The nanobody covers a patch of helical surface and neighbouring loops on its target, an ankyrin repeat domain-containing protein from Legionellales. The patch mixes greasy side chains with several acidic ones, so a binder here must satisfy both. Every structure and every shift in binding described below came from computation, and none was checked by experiment.

Target sequence: MTLFPKAQRLEILLGQNFSSKTIFHAIAKYPENINNILSLLPEEHWLESFSTQDDAGNTVFHYAAQYPDSFGRILALLSNEQCLEMLKITNNSSSSVLSRVTDDDKNIEMISKRLPLFKIPPKASDRPPLQ

Starting nanobody sequence: QVQLQESGGGLVQAGGSLRLTCALSERISSLLGMGWFRQPPGKEREFVASLSRSGVNIHYTDSVKGRFTISRDNAENTLYLQMNSLKTEDTAVYYCAASRLAVGGNEQNYDYWGQGTQVTVSS

Residues are numbered sequentially along each chain. On the target, L10, E11, L14, E44, H45, L47, E48, S51, E85 and M86 lay on helices, while Q16, T52, Q53, I89, T90 and N91 lay in loops. In the starting nanobody, CDR2 did most of the work: S52 and S54 hydrogen-bonded to target E48, R53 to the backbone of E44, N57 to the backbone of L14 and Q16, and H59 to Q16, while V56 sat against L10, E11 and L14. L32 in CDR1 covered L47 and E48. CDR3 added L101 against E85 and N109 bonded to Q53. This was the first working design.

**Design 1: S52I and S54I**

Both mutations were in CDR2, where each serine hydrogen-bonded to target E48; S54 did so through its backbone as well as its side chain. Isoleucine is bulkier and has no polar side-chain group. The pair was predicted to be strongly deleterious, and the working design was kept. The model gave no dependable placement for the new side chains. A likely reason is that acidic E48 lost its polar partners.

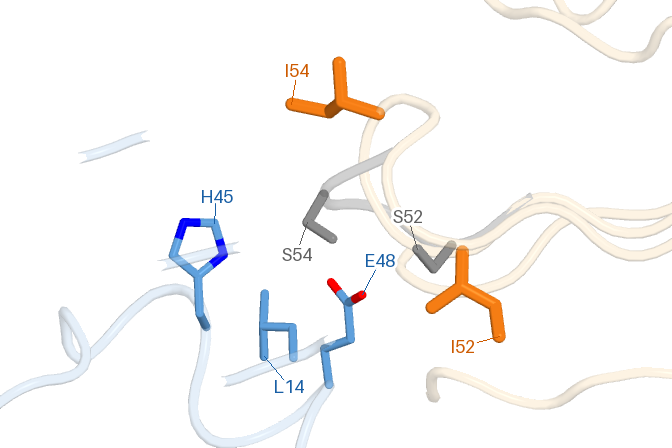
S52I and S54I near target L14, H45 and E48, with the old side chains gray, the new ones orange and the target's residues blue. Each close-up shows one of several predicted models, with close polar atoms joined by dashes; only those that persist from model to model count as bonds in the text.

**Design 2: S52A, S54Q and H59L**

S52 and S54 again gave up their serines, one to a small nonpolar residue and the other to a longer polar one. H59, also in CDR2, hydrogen-bonded to target Q16, which leucine's side chain cannot do. Predicted affinity was far lower, so the working design stood. No reliable bound arrangement emerged. The loss of side-chain hydrogen bonding at 52 and 59 may have contributed, but the three changes cannot be separated.

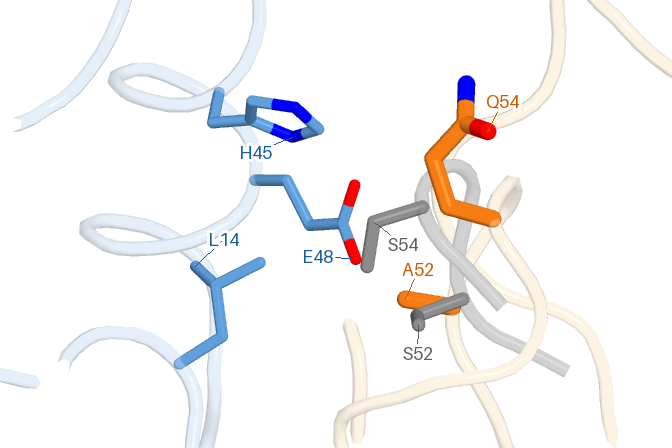
S52A and S54Q near target L14, H45 and E48.

**Design 3: S52F and R53I**

S52 bonded to E48, and its neighbour R53 reached the backbone of target E44. Phenylalanine brought a large aromatic ring, while isoleucine removed a positive charge. This was expected to be a much weaker binder and was not carried forward. The new residues could not be placed with confidence. Replacing arginine beside acidic E44 and E48 probably hurt, though the phenylalanine may share the blame.

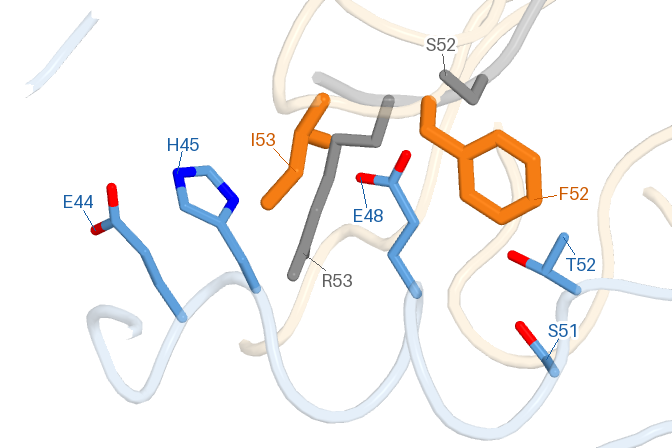
S52F and R53I near target E44, H45, E48, S51 and T52.

**Design 4: S52K and D111Q**

Here S52, bonded to E48, became a long, positively charged lysine. D111, in CDR3, had no lasting contact with the target and became neutral glutamine. The combination was predicted to be neutral, and the working design did not change. K52 lay against E48 and T52, and Q111 formed a hydrogen bond to E85. These new contacts perhaps only made up for the serine bond that was lost.

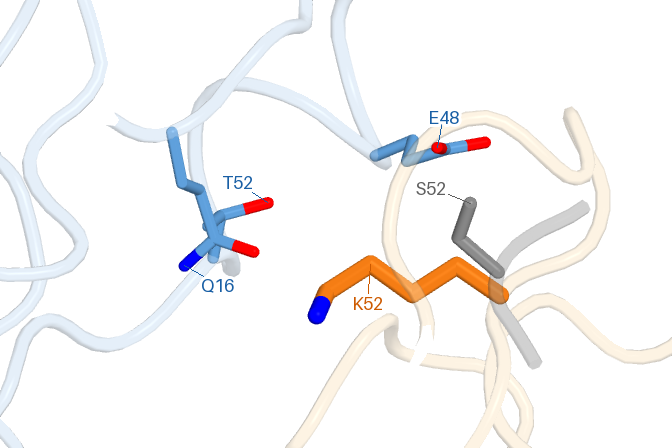
S52K near target Q16, E48 and T52.

**Design 5: S52T, N57R and L101F**

Threonine kept the hydroxyl of S52 but added bulk. N57 had held the backbone of L14 and Q16 and also touched the Q16 side chain; arginine is longer and charged. In CDR3, L101 rested on E85 and became aromatic phenylalanine. Together they were predicted to impair binding severely, so the working design remained. No trustworthy pose was available to show new contacts. Arginine's extra size at 57 is one plausible problem, but nothing isolates it.

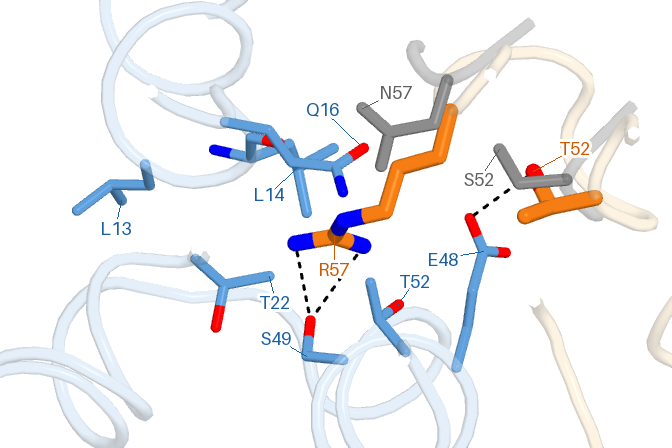
S52T and N57R near target L13, L14, Q16, T22, E48, S49 and T52.

**Design 6: S54T, V103I and N109D**

S54 made its paired bonds to E48, V103 had only light contact with E48, S51, T52 and Q53, and N109 hydrogen-bonded to Q53. Two of the mutations added a little bulk, and the third introduced a negative charge. Predicted affinity dropped sharply, and the design was set aside. The model did not settle on a clear interface. An added acid near an already acidic surface is a reasonable suspect, but only a suspect.

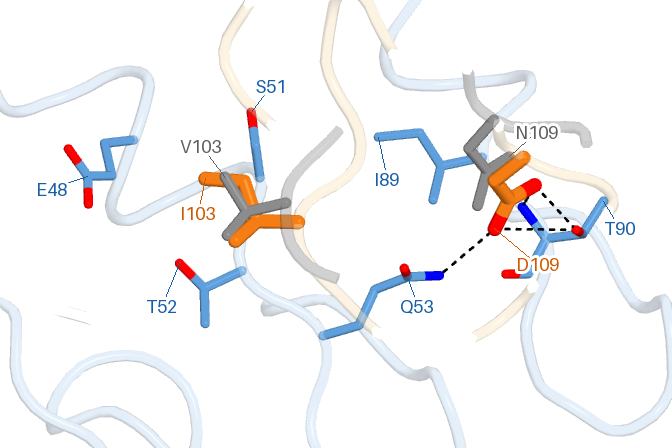
V103I and N109D near target E48, S51, T52, Q53, I89 and T90.

**Design 7: L32I and L101M**

L32 covered L47 and E48, and isoleucine kept its size and greasy character. L101 touched E85 alone, and methionine offered a longer, flexible side chain. The pair was predicted to be beneficial, by a plain margin, and became the working design. I32 kept the same contacts. M101 spread over L47, E85, M86 and I89, and its backbone bonded to S51. R100 also gained a salt bridge with E85, and N109 now touched I89. The broader nonpolar contact of M101 probably helped.

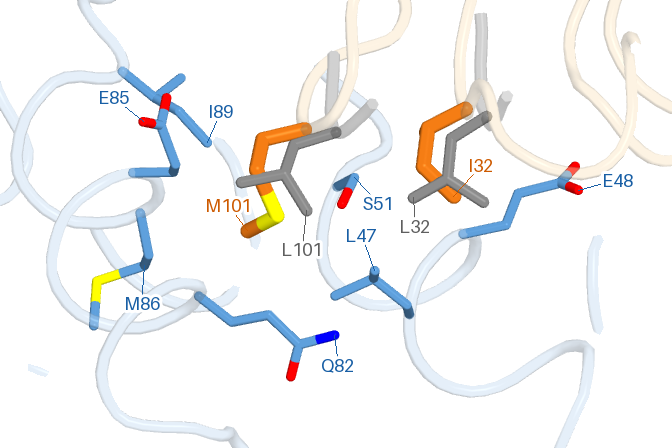
L32I and L101M near target L47, E48, S51, Q82, E85, M86 and I89.

**Design 8: R100K, G104L and Q108D**

All three mutations fell in CDR3. R100 was paired with acidic E81 and E85, G104 only grazed Q53, and Q108 hydrogen-bonded to T90. Lysine kept the charge, leucine added bulk, and aspartate brought a negative charge. The design was expected to be a weaker binder, and the working design was retained. K100 lost the salt bridges, L104 pressed on Q53, and D108 had no stable contact. Backbone bonds from V103 to S51 and Q53 also vanished, along with the N106 bond to T90's backbone. The lost polar contacts fit the decline, without showing which mutation caused it.

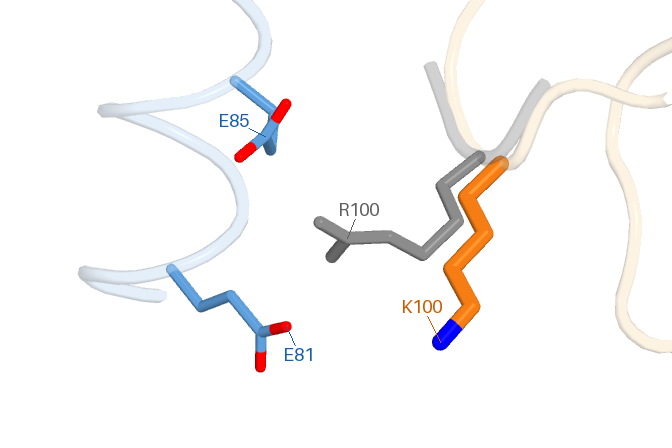
R100K near target E81 and E85.

**Design 9: S54N and M101T**

S54 still held E48 through backbone and side chain, and M101 covered L47, E85, M86 and I89. Asparagine was a larger polar choice; threonine was shorter and less greasy than methionine. Binding was predicted to be much weaker, so the working design was unchanged. The new contacts could not be read from the model. Threonine could not offer the same nonpolar reach, which may explain part of the loss.

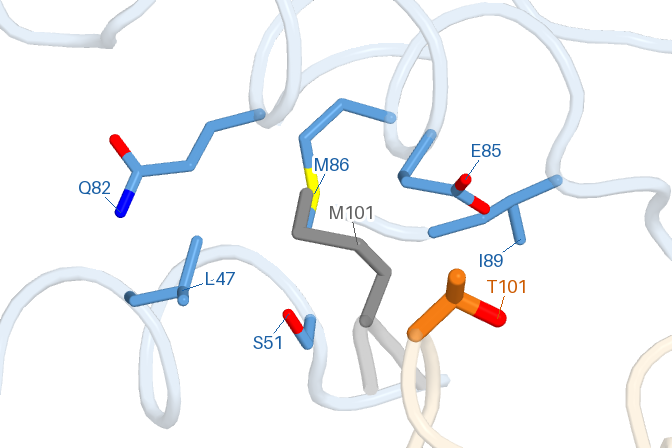
M101T near target L47, S51, Q82, E85, M86 and I89.

**Design 10: N106S and D111A**

N106 hydrogen-bonded to the backbone of T90 and N91, and serine was a shorter polar replacement. D111 sat close to E85, acid near acid, and alanine removed its charge. The design was predicted to improve binding plainly and became the working design. S106 turned to Q53, while A102 gained contact with E48 and a backbone bond to S51. M101 now touched S51 but gave up its own backbone bond there, and V103 lost its backbone bonds to S51 and Q53. Relief of the repulsion near E85 is a likely contributor, alongside the rearranged loop.

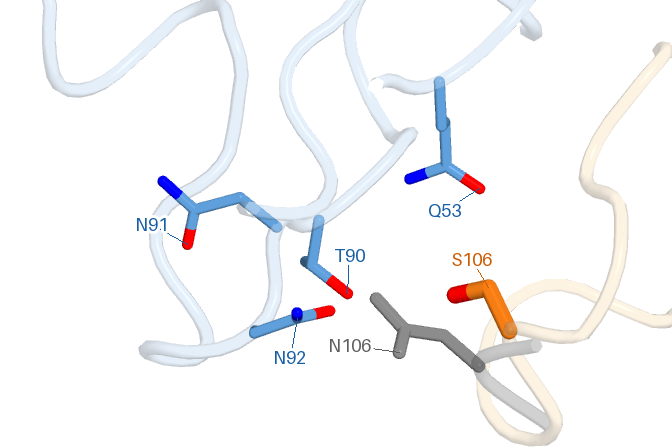
N106S near target Q53, T90, N91 and N92.

**Design 11: R100S and S106N**

By now R100 only brushed L47, and S106 bonded to Q53. Serine shortened position 100 and removed its charge, while position 106 returned to asparagine. Predicted affinity was far lower, and the design was not adopted. S100 bonded to E85, and N106 reached N92 and the backbone of N91. V103 regained its backbone bonds, but A102 lost E48 and V56 lost E11. New hydrogen bonds did not rescue the design, and the contacts do not fully explain so large a fall.

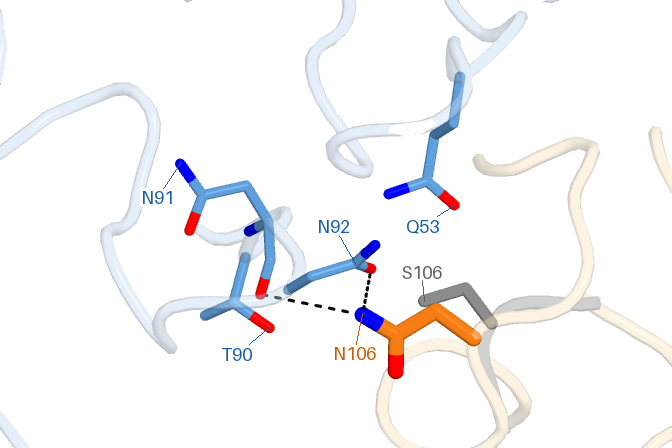
S106N near target Q53, T90, N91 and N92.

**Design 12: I32L, A102Q and S106T**

I32 covered L47 and E48, and leucine was its original residue. A102 touched E48 and S51 and bonded to S51 through its backbone; glutamine was much larger. S106 held Q53, and threonine added bulk. The mutations were predicted to be strongly deleterious together, and the working design stayed in place. L32 kept its contacts, but Q102 moved to I89 and T106 merely grazed N92. M101 lost S51 and I89, and Q108 lost T90. The bulk of Q102 may have disturbed the loop.

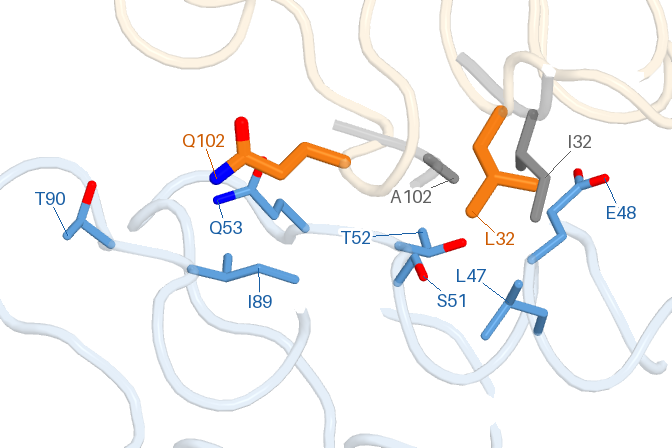
I32L and A102Q near target L47, E48, S51, T52, Q53, I89 and T90.

**Design 13: S52Y and E107P**

S52 both bonded to and touched E48. Tyrosine offered a broad aromatic surface with a hydroxyl. E107, in CDR3, had no stable target contact, and proline was more rigid. The combination was predicted to be neutral, leaving the working design as it was. Y52 rested on E48 without the serine's hydrogen bond. V103 reached I89, G104 gained a backbone bond to Q53, and S106 bonded to N92. Wider contact may have offset the lost bond.

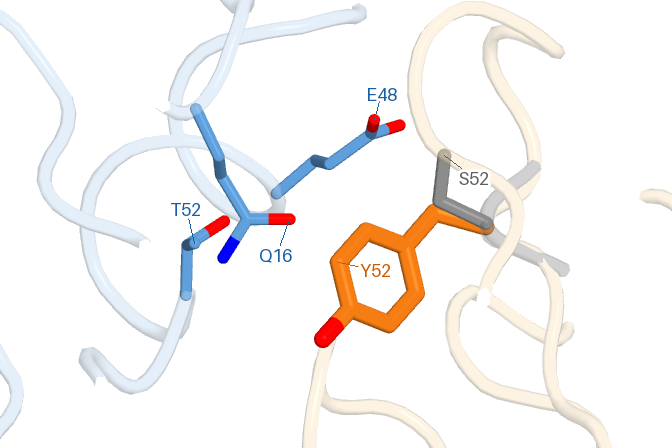
S52Y near target Q16, E48 and T52.

**Design 14: S52Y and R100S**

The same tyrosine replaced S52, this time with R100, which lightly contacted L47, shortened to serine. Predicted affinity was essentially unchanged, and the working design was kept. Y52 covered E48 and T52, and S100 had only slight contact with L47 and E85. Since R100 had contributed little contact in this working design, its loss may have cost little, though a gain from Y52 could have hidden a penalty.

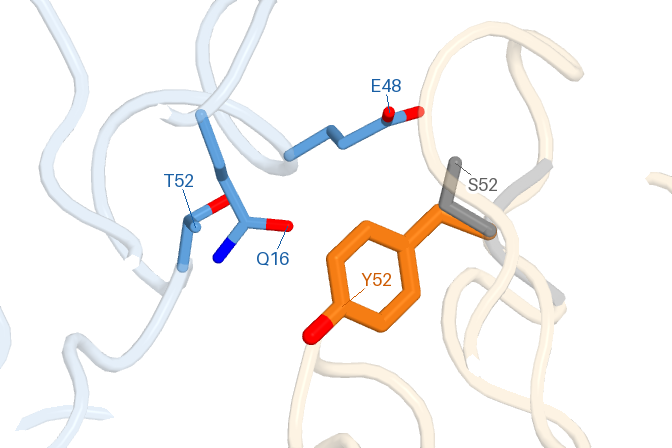
S52Y near target Q16, E48 and T52.

**Design 15: L31I, S52Y and Y110W**

S52 again became tyrosine. L31 in CDR1 and Y110 in CDR3 had no lasting target contact; one changed to a similarly greasy residue, the other to a larger aromatic. This was expected to be a stronger binder, by a plain margin, and became the working design. Y52 lay against E48, V103 touched I89, and G104 bonded to Q53 through its backbone. I31 and W110 still did not contact the target. Their effect, if any, was probably indirect, because S52Y had been neutral in its earlier pairings.

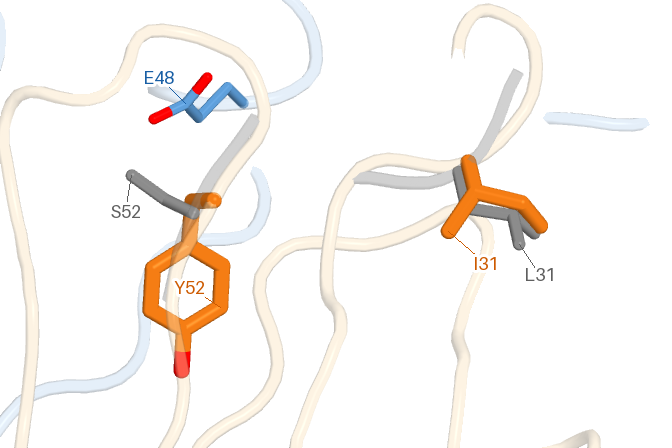
L31I and S52Y near target E48.

**Design 16: S54H and G104A**

S54 kept its backbone and side-chain bonds to E48, and G104 its backbone bond to Q53. Histidine was much larger than serine; alanine added only a methyl group. The pair was predicted to impair binding, and the working design was retained. H54 touched L14, H45 and E48 and bonded to the latter two, while A104 kept its backbone bond and also touched Q53. Yet Y52 lost E48 and V56 lost L10. Histidine's bulk may have displaced these neighbours.

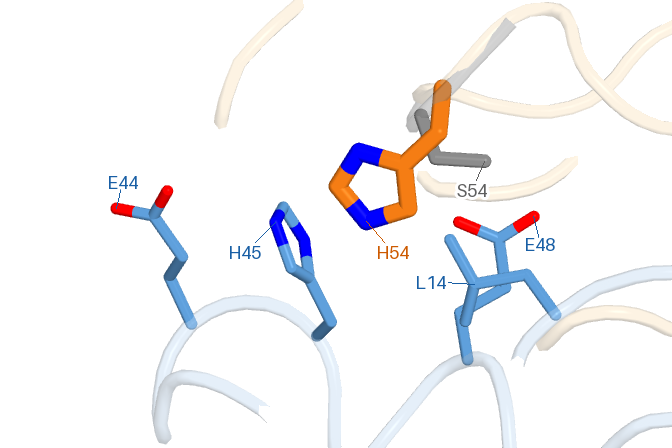
S54H near target L14, E44, H45 and E48.

**Design 17: V56M, N57L and H59A**

V56 filled a space beside L10, E11 and L14. N57 held the backbone of L14 and Q16, and H59 bonded to the Q16 side chain. The replacements were longer, greasier and smaller, respectively. Predicted affinity fell by a large amount, so the working design stood. M56 missed L10, L57 touched Q16 and T52 without the former hydrogen bonds, and A59 had no stable contact. Losing polar partners around Q16 probably mattered.

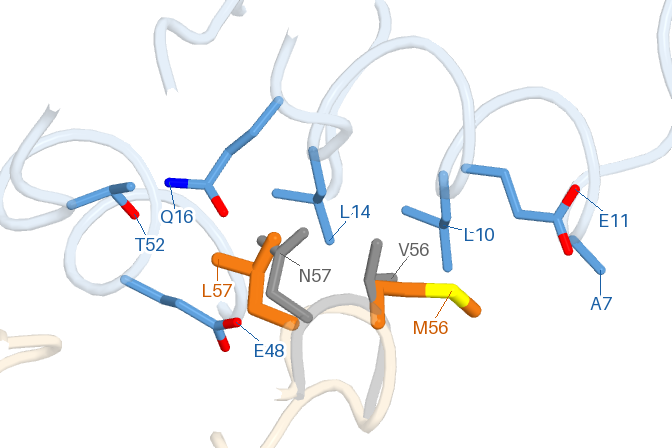
V56M and N57L near target A7, L10, E11, L14, Q16, E48 and T52.

**Design 18: Y52L and M101A**

Y52 rested on E48, and M101 spanned L47, S51, Q82, E85, M86 and I89. Leucine removed an aromatic ring, and alanine cut a long side chain short. The pair was predicted to be strongly deleterious and was not carried forward. L52 still touched E48, but A101 kept only E85. A102 shifted away from E48 and S51 toward Q53 and I89. The shrunken nonpolar contact at 101 is the likeliest reason.

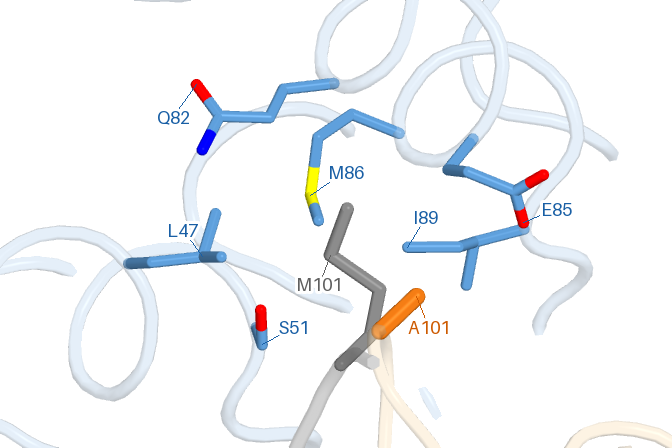
M101A near target L47, S51, Q82, E85, M86 and I89.

**The final design and its lessons**

The design carrying L31I, L32I, S52Y, L101M, N106S, Y110W and D111A was the best overall, with predicted affinity far higher than that of the starting nanobody.

Final nanobody sequence: QVQLQESGGGLVQAGGSLRLTCALSERISSIIGMGWFRQPPGKEREFVASLYRSGVNIHYTDSVKGRFTISRDNAENTLYLQMNSLKTEDTAVYYCAASRMAVGGSEQNWAYWGQGTQVTVSS

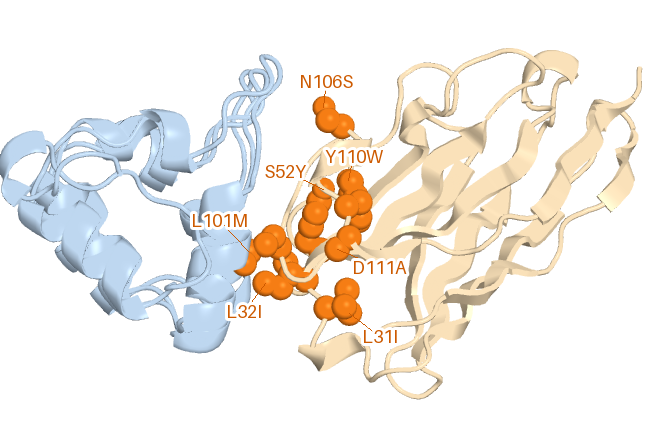
The whole final complex, with the target pale blue, the nanobody pale orange and the side chains that differ from the start shown as orange spheres.

The predictions favored a binder that meets this target with two kinds of chemistry. Around E44, E48 and Q16, they favored polar CDR2 side chains: R53, S54, N57 and H59. Every replacement tried at these positions came in a losing combination, so keeping them is the cautious choice, although no single loss was isolated. At 54, even polar alternatives fared poorly. V56 suited the nonpolar edge formed by L10 and L14.

Position 52 was more tolerant. Tyrosine was neutral twice and part of one improvement, and lysine was neutral, while isoleucine, alanine, phenylalanine and threonine appeared only in losing sets. At 32, a branched nonpolar residue covered L47 well; isoleucine and leucine made the same contacts.

In CDR3, position 101 favored a long, flexible, nonpolar side chain to span L47, M86 and I89. Methionine was part of an improvement, while threonine and alanine accompanied large losses. A small residue at 102 fit beside E48 and S51, and serine at 106 looked preferable to asparagine or threonine, with doubt because other mutations came along. Near E85, the predictions favored avoiding negative charge: D111A was part of an improvement. The sets to avoid were those that stripped polar partners from E48 and Q16, shortened position 101, or added acid to CDR3.